# Fitting a minibinder to an Enterococcus oxidoreductase

The surface under this binder combined a largely hydrophobic helix face, neighboring strands and several loops. It belonged to a short chain dehydrogenase/reductase family oxidoreductase from Enterococcus, and the sequence used may be just one domain of that protein.

Target sequence: MLKDYIVLITGATSGIGLATTKEFLDQGATVIGIGRNFSRTKDLGENFLPFKCDVTDEEQIKAAVVFAQEKFGRLDSLICNAGSAIVGTVEKC

Starting minibinder, 85 residues: PPPPFFFPFLFPRARGSSRDRAEAANRRLFAALRLFQEAARRGDRRSARNARRELRRIFRENAPFFGPPAAEVFEILDRVLERFI

Computed backbone of the complex, before any changes:
């Protein structure tokens, strides 16, 4: 069970990212879902927080992390399901 | 300068464990996950299975360096990945 766990997932609105999001929500986590179209996520409940973001734009990813810190005071996991921008930021391009 | 505001990580470091080991393990996990995603995207089931096997090996070898509930989070991710092979 992942109650009170705060997870940010990139590519959260389709494919592997959406499936992962649903599983984390089922385990009681709060998911900040990074994507561009949230039509497939409308019924995921109040613990799913859509955050529109271009994953290739480092500043928008930073804004999503800041959002998590300001709203919850923590971010427990960041799952890079789409794009490589997050890895590039950490490893320096 | 300080590290970037955020680190891409699958799992936070366990309190009291080596930061360098946890960061290195997270980098390897990210690399293996990206390999899985690319293989699955192109329908390459053999490469996808290999990447998933590598993810499991990396996590198992480095689990002591991650905080709770890393094992539960990893099992969820692994279960999802299996569905895409």
């Amino acid at each position: 069970m992942l109650k009170d766990y705060i997870v940010l997932i990139t590519g959260a609105t389709s494919g592997i990212g959406l499936a992962t999001t649903k599983e984390f929500l089922d385990q009681g986590a709060t998911v900040i879902g990074i994507g561009r179209n949230f039509s497939r996520t409308k019924d995921l409940g109040e613990n799913f927080l859509p955050f529109k973001c271009d994953v290739t734009d480092e500043e928008q990813i930073k804004a999503a992390v800041v959002f998590a810190q300001e709203k919850f005071g923590r971010l427990d996991s960041l799952i890079c399901n789409a794009g490589s921008a997050i890895v590039g930021t950490v490893e320096k391009c | 300068p300080p590290p970037p505001f955020f680190f891409p990580f699958l799992f936070p470091r366990a309190r009291g464990s080596s930061r360098d080991r946890a960061e290195a393990a997270n980098r390897r996990l990210f690399a293996a996950l990206r390999l899985f995603q690319e293989a699955a995207r192109r329908g390459d089931r053999r490469s996808a299975r290999n990447a998933r096997r590598e993810l499991r090996r990396i996590f198992r070898e480095n689990a002591p360096f991650f905080g709770p509930p890393a094992a539960e989070v990893f099992e969820i991710l692994d279960r999802v990945l299996e569905r895409f092979i």

All structures and outcomes here came from computation, not measurement.

At the start, the binder's third helix lay across the target's Leu2, Tyr5 and the helix running through Ile16 to Gln27. Its first helix reached the target's Cys80 and Asn81, and its N-terminal loop met the strand around Ser77. Mutations always refer to the binder, and each candidate was built on the running best, initially this starting design.

## 1. P12G/F84M

Per the predictions, P12G/F84M appeared to compromise binding. The binder's Phe84, in the third helix, had covered the target's Gly15, Ile16 and Ala19, whereas methionine reached only Ile16. Glycine gave up loop residue Pro12's faint contacts, and the pose shifted, costing binder Leu10 its backbone hydrogen bond to target Ser77. Either mutation could have been responsible.

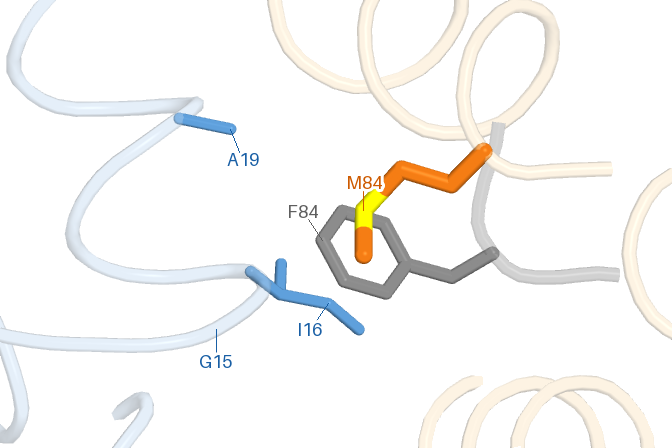
F84M beside target Gly15, Ile16 and Ala19, with the old side chain gray, the new one orange and target residues blue. Throughout, dashed lines are the polar contacts of just the one model drawn; the text follows the consensus of the predictions, so the two can differ.

## 2. F7Y/L10T/I76F/F84L

As a variant of the running best, F7Y/L10T/I76F/F84L was predicted to be a far weaker binder. It changed loop residues resting on the target's Val90 and Ile79, plus the third-helix residues covering Phe24 and Ala19. No reliable pose emerged, so the damage could not be traced.

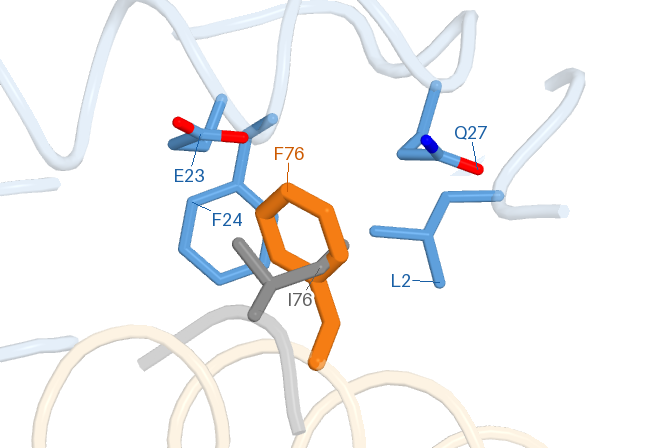
I76F with target Leu2, Glu23, Phe24 and Gln27.

## 3. P1S/P3L/F5M

Under P1S/P3L/F5M, the modelled interface became stronger, and this candidate became the running best. In the binder's loop, Leu3 reached target Gln69, where proline had made no lasting contact. Met5 only grazed target Leu78, giving up phenylalanine's packing on Val65, and Ser1 stayed clear. Binder Arg34 also gained a hydrogen bond to the target's Gly83 backbone. Removing prolines may have let the loop settle differently.

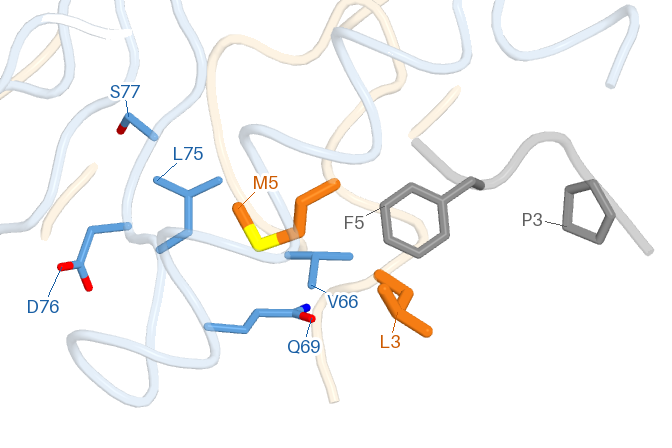
F5M and P3L near target Val66, Gln69 and Leu75, with the old binder overlaid on the new pose.

## 4. P2L/L33P/P69F

P2L/L33P/P69F yielded a binder predicted to grip the target less firmly. Binder Phe69 added target Leu2 to the existing Tyr5 contact, and the new loop leucine brushed target Lys62. But Pro33 sat within the first helix, where proline disrupts backbone hydrogen bonding. That may explain why nearby Arg34 and Gln37 lost their bonds to the target's Gly83 and Asn81 backbones.

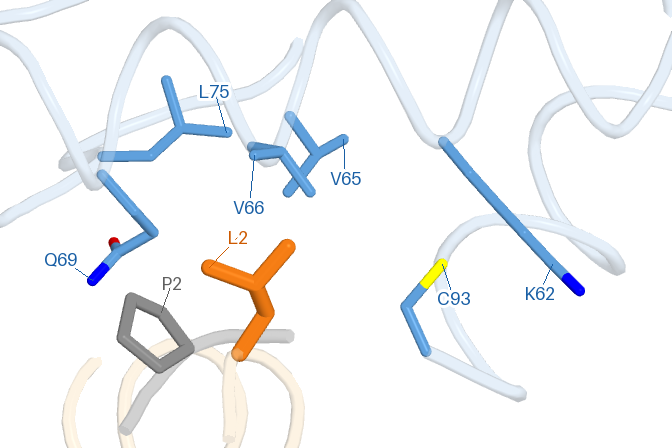
P2L near target Lys62, Val65 and Gln69.

## 5. P2K/F9P/R34Q/F84V

The short version for P2K/F9P/R34Q/F84V: predicted binding worsened. The loop substitutions barely altered their own contacts, and binder Gln34 kept arginine's hydrogen bond to target Gly83. Val84, however, held only the target's Ile16, and binder Leu81 slipped off that residue. Thinner coverage of the target helix was a plausible cause.

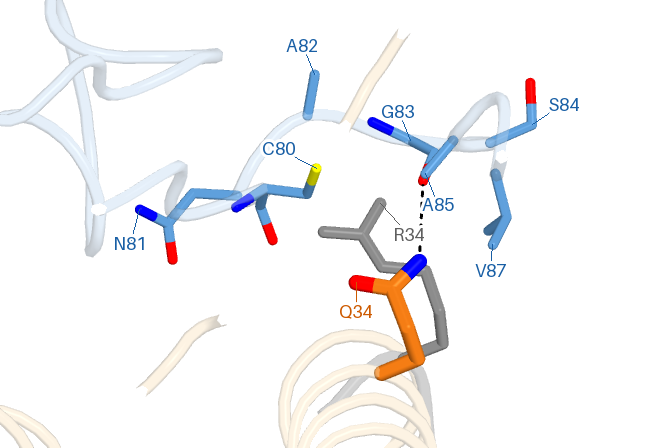
R34Q beside target Asn81, Gly83 and Ser84.

## 6. R34Q/A40H

In the models, R34Q/A40H appeared to boost binding, and both mutations were carried forward. Ala40 in the binder's first helix had made no lasting contact, but the larger histidine packed against target Ile16. Gln34 now only skimmed target Gly83, while the shifted pose brought binder Pro69 onto target Leu2. The added packing may have outweighed the lost hydrogen bond.

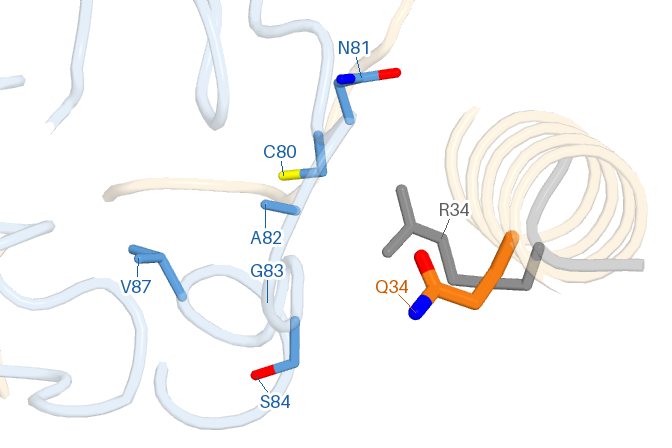
R34Q with target Cys80, Asn81 and Gly83.

## 7. M5L/R79H

Compared with the running best, M5L/R79H was predicted to be about equally effective, so it was not adopted. Neither residue at loop position 5 held the target. In the third helix, His79 replaced arginine's salt bridge to target Glu23 with simple packing, suggesting that this charge pair was dispensable.

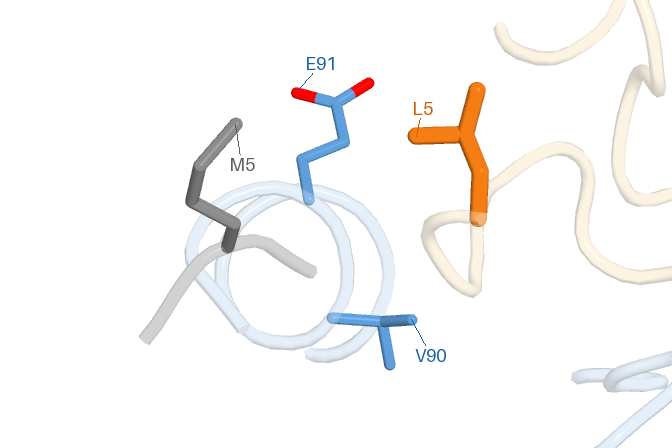
M5L near target Val90 and Glu91, with the old binder overlaid on the new pose.

## 8. P8Q/F9P

Under P8Q/F9P, the computed interface became neither stronger nor weaker, and the running best stood. Binder Phe9 had packed on the target's Leu75 and Ser77 and made a backbone hydrogen bond with Leu78. Proline, which lacks an amide hydrogen, kept only glancing contacts, and binder Gln8 just reached target Glu91. The contacts did not explain why this cost so little.

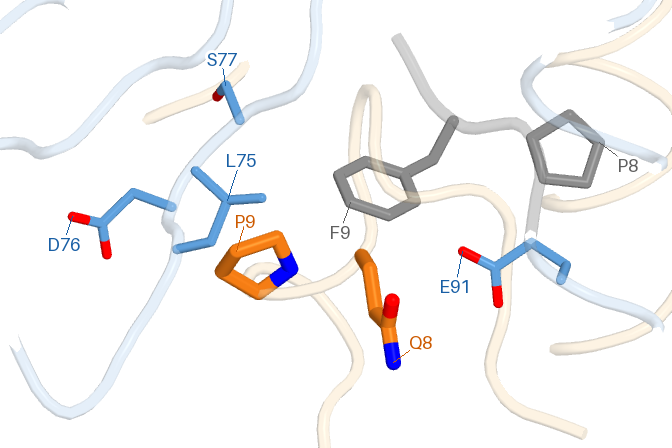
P8Q and F9P near target Leu75, Ser77 and Glu91, with the old binder overlaid on the new pose.

## 9. E72D/L81E

E72D/L81E, both in the third helix, gave a binder expected to hold the target less firmly. The shorter Asp72 kept the hydrogen bond to target Met1's backbone but no longer packed on that residue. Glu81 put a charge against the target's hydrophobic Ile16, probably a poor match. The pose moved, and binder Phe36 lost Ile16 as the loop moved onto it.

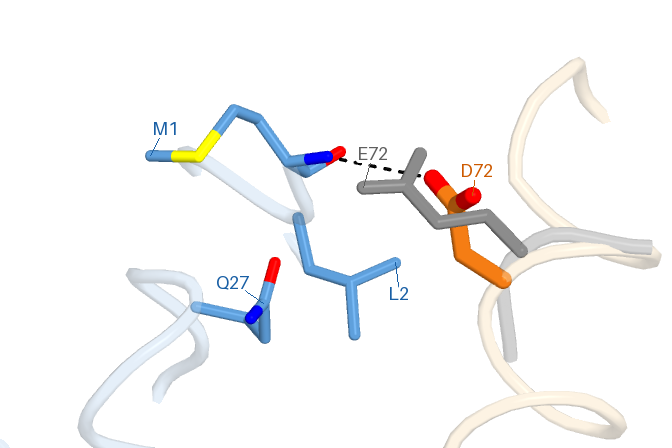
E72D with target Met1, Leu2 and Gln27.

## 10. P4A/F9Y/L10F

In short, P4A/F9Y/L10F made predicted binding far worse. Binder Leu10 had bonded to target Ser77 through its backbone and packed on Ile79, but Phe10 held neither. Tyr9 kept the backbone bond with target Leu78, and Ala4 grazed Asn81. Binder Phe6 moved onto target Ile16 while Gln37 lost contacts with Asn81, suggesting a disruptive loop rearrangement.

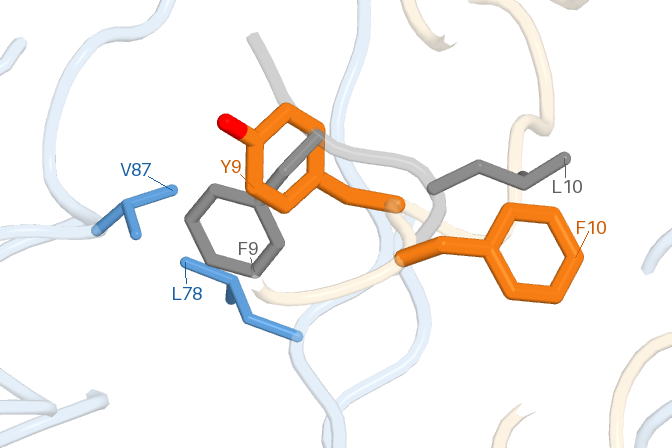
F9Y and L10F near target Leu78 and Val87, with the old binder overlaid on the new pose.

## 11. L33F/P69D/F84L

According to the predictions, L33F/P69D/F84L appeared to be neutral and was set aside. Binder Phe33 packed on the target's Ile16 and Asn81, where leucine had only skimmed Ile79 and Cys80. Meanwhile Asp69 lost target Leu2, and Leu84 lost Gly15 and Ala19. Gains and losses may have cancelled.

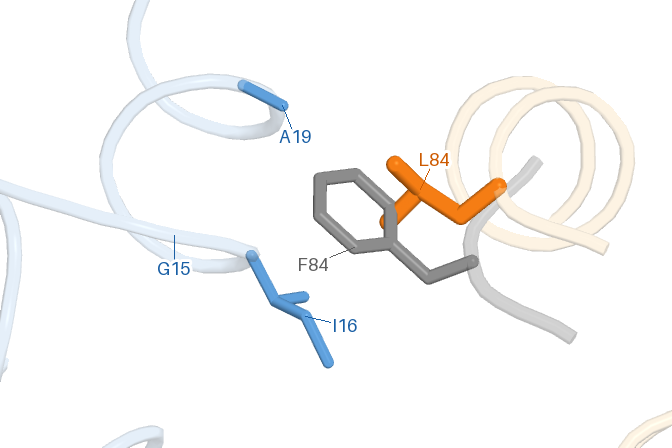
F84L with target Gly15, Ile16 and Ala19.

## 12. L3V/P8K

As a variant of the running best, L3V/P8K was modelled as a comparable binder and was not kept. Loop position 3 had no stable contact before or after, and Lys8 merely brushed the target's Thr89 and Val90. Binder Phe9 lost its backbone bond with target Leu78, perhaps offset by Leu10's new packing on Ser77.

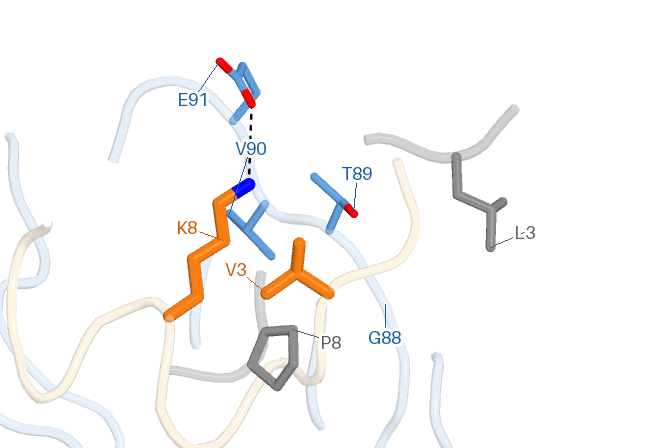
P8K and L3V near target Thr89 and Val90, with the old binder overlaid on the new pose.

## 13. P8N/E72I

Under P8N/E72I, the predicted interface weakened. Binder Asn8 found target Val87, which proline had not held. Ile72, though, could not make glutamate's side-chain hydrogen bond and lost target Met1, while binder Ile76 came off target Leu2. A looser hold on the target's N-terminus was a possible cause.

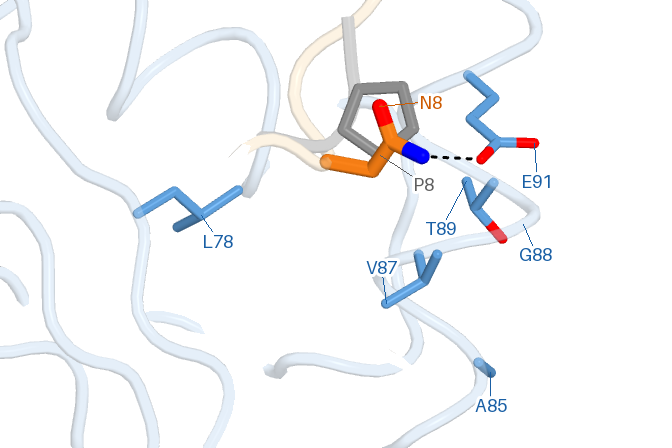
P8N near target Leu78, Val87 and Thr89.

## 14. P8N/F30W/R79L

P8N/F30W/R79L produced a binder with a weaker computed grip. In the first helix, the bulkier Trp30 packed on target Cys80 instead of Leu78. Leu79 traded the salt bridge with target Glu23 for packing, and Asn8 scarcely met Ser77. The binder's Phe9 and Leu10 both lost their backbone bonds to the target strand, which may have mattered.

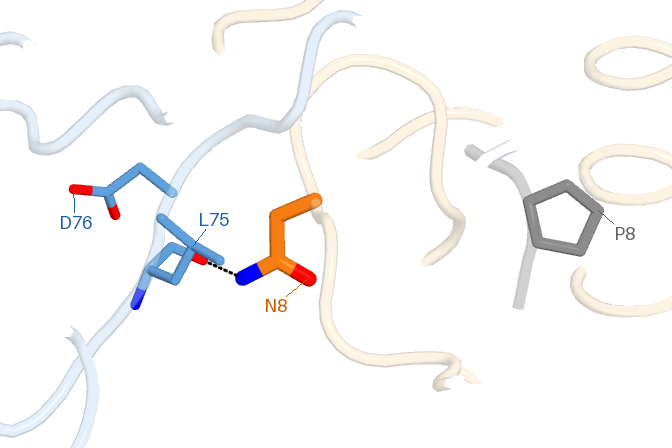
P8N near target Leu75 and Asp76, with the old binder overlaid on the new pose.

## 15. L33H/P69R/V73I

The short version for L33H/P69R/V73I: predicted binding improved, giving a new running best. Binder His33 hydrogen-bonded to target Asn81, a bond leucine's side chain could not offer, although Gln37 lost one there. Arg69 stayed on target Tyr5 and exchanged packing on Leu2 for a bond to Met1's backbone. Ile73 put a slightly larger side chain against the same target residues, Leu2, Tyr5 and Phe24. Any of these could have helped.

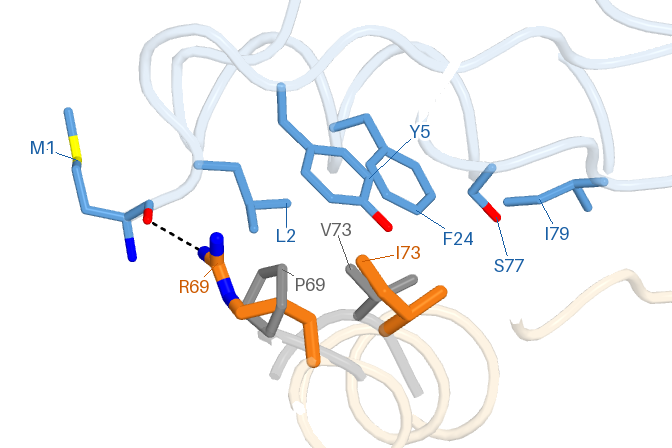
V73I and P69R with target Met1, Leu2, Tyr5 and Phe24.

## 16. P2L/F6Y/Q37L/I76W

Per the models, P2L/F6Y/Q37L/I76W appeared to strengthen binding and was carried forward. Binder Ile76 had touched the target's Glu23 and Phe24, whereas tryptophan's broad ring spanned Lys3, Tyr5, Phe24, Gln27 and Ala29. Leu37 replaced a hydrogen bond with packing on target Ile16 and Asn81, as binder His33 and Gln34 bonded to the target's Cys80 backbone. Tyr6, previously a loosely placed phenylalanine, hydrogen-bonded to target Glu58, while the new loop leucine stayed free. Broader packing and new polar contacts probably shared the credit.

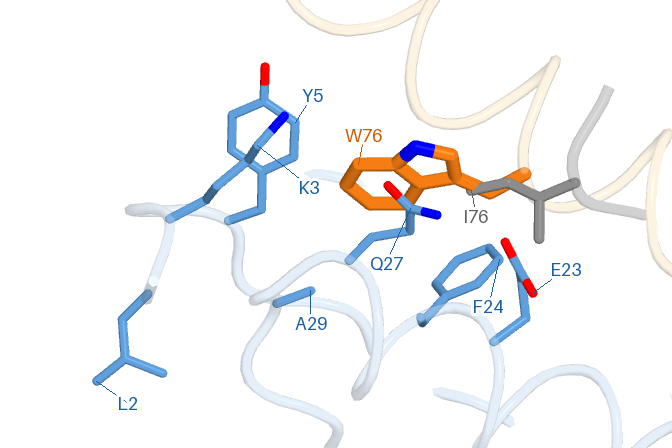
I76W with target Lys3, Tyr5, Phe24, Gln27 and Ala29.

## 17. L10F/E23D

Against the running best, L10F/E23D was predicted to be a stronger binder and was kept. Binder Phe10 gave up packing on target Ile79, retained the Ser77 bond and added a backbone pairing with Leu78. Its neighbors Phe7 and Pro8 settled onto target Cys80 and Leu78, while binder position 23 stayed out of contact. L10F had also been part of candidate 10's large predicted loss, so its effect may depend on its surroundings.

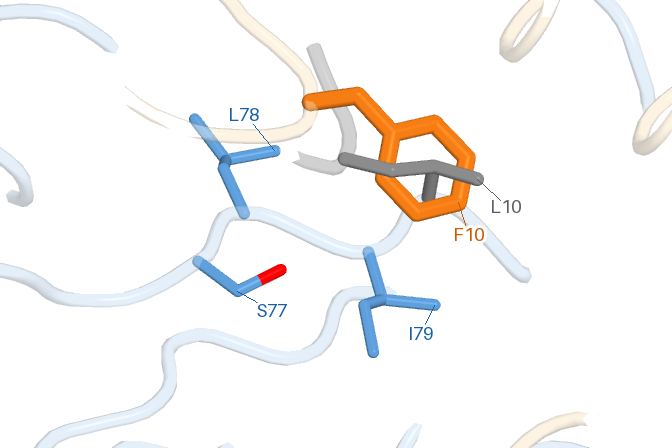
L10F beside target Ser77, Leu78 and Ile79.

## The resulting design

Candidate 17 was the overall best, combining the mutations from candidates 3, 6, 15, 16 and 17. It had a confidently modelled interface and far better predicted binding than the start.

Final sequence: SLLPMYFPFFFPRARGSSRDRADAANRRLFAAHQLFLEAHRRGDRRSARNARRELRRIFRENAPFFGPRAAEIFEWLDRVLERFI

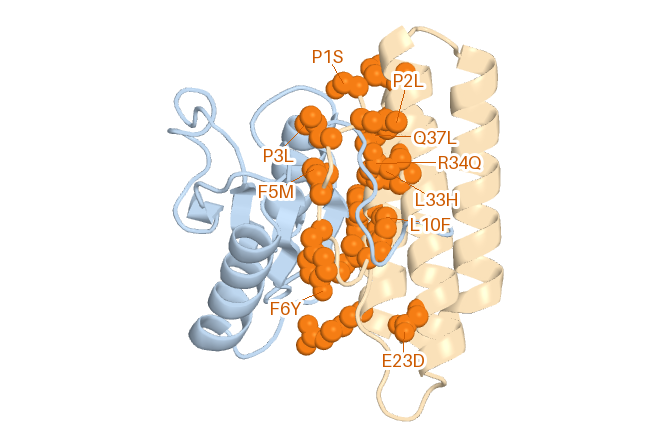
The final complex, with the target pale blue, the binder pale orange and side chains that differ from the start as orange spheres.

## What this target wants

The predictions favored broad hydrophobic coverage of the target helix. Binder Ile73 and Trp76 covered Phe24, Val80 covered Ala19 and Thr20, and Phe36, Leu37, His40 and Phe84 gathered around Ile16. Smaller replacements for Phe84 always lost Gly15 and Ala19.

They also favored an aromatic-rich binder loop along the target strand, with Phe10's backbone bonded to Ser77 and Leu78, and Tyr6 against Glu58 and Ile61. Polar side chains suited the remaining sites: binder His33 and Gln34 at the target's Cys80 backbone, Glu72 at Tyr5, Arg69 at Asp76 and Arg83 at Glu23.

Because mutations always came in groups, the cautions are inferences. The predictions leaned against proline within the first helix, a charge at binder position 81 beside target Ile16, shrinking Phe84 without adding packing elsewhere, and replacing Glu72 with a shorter or nonpolar side chain.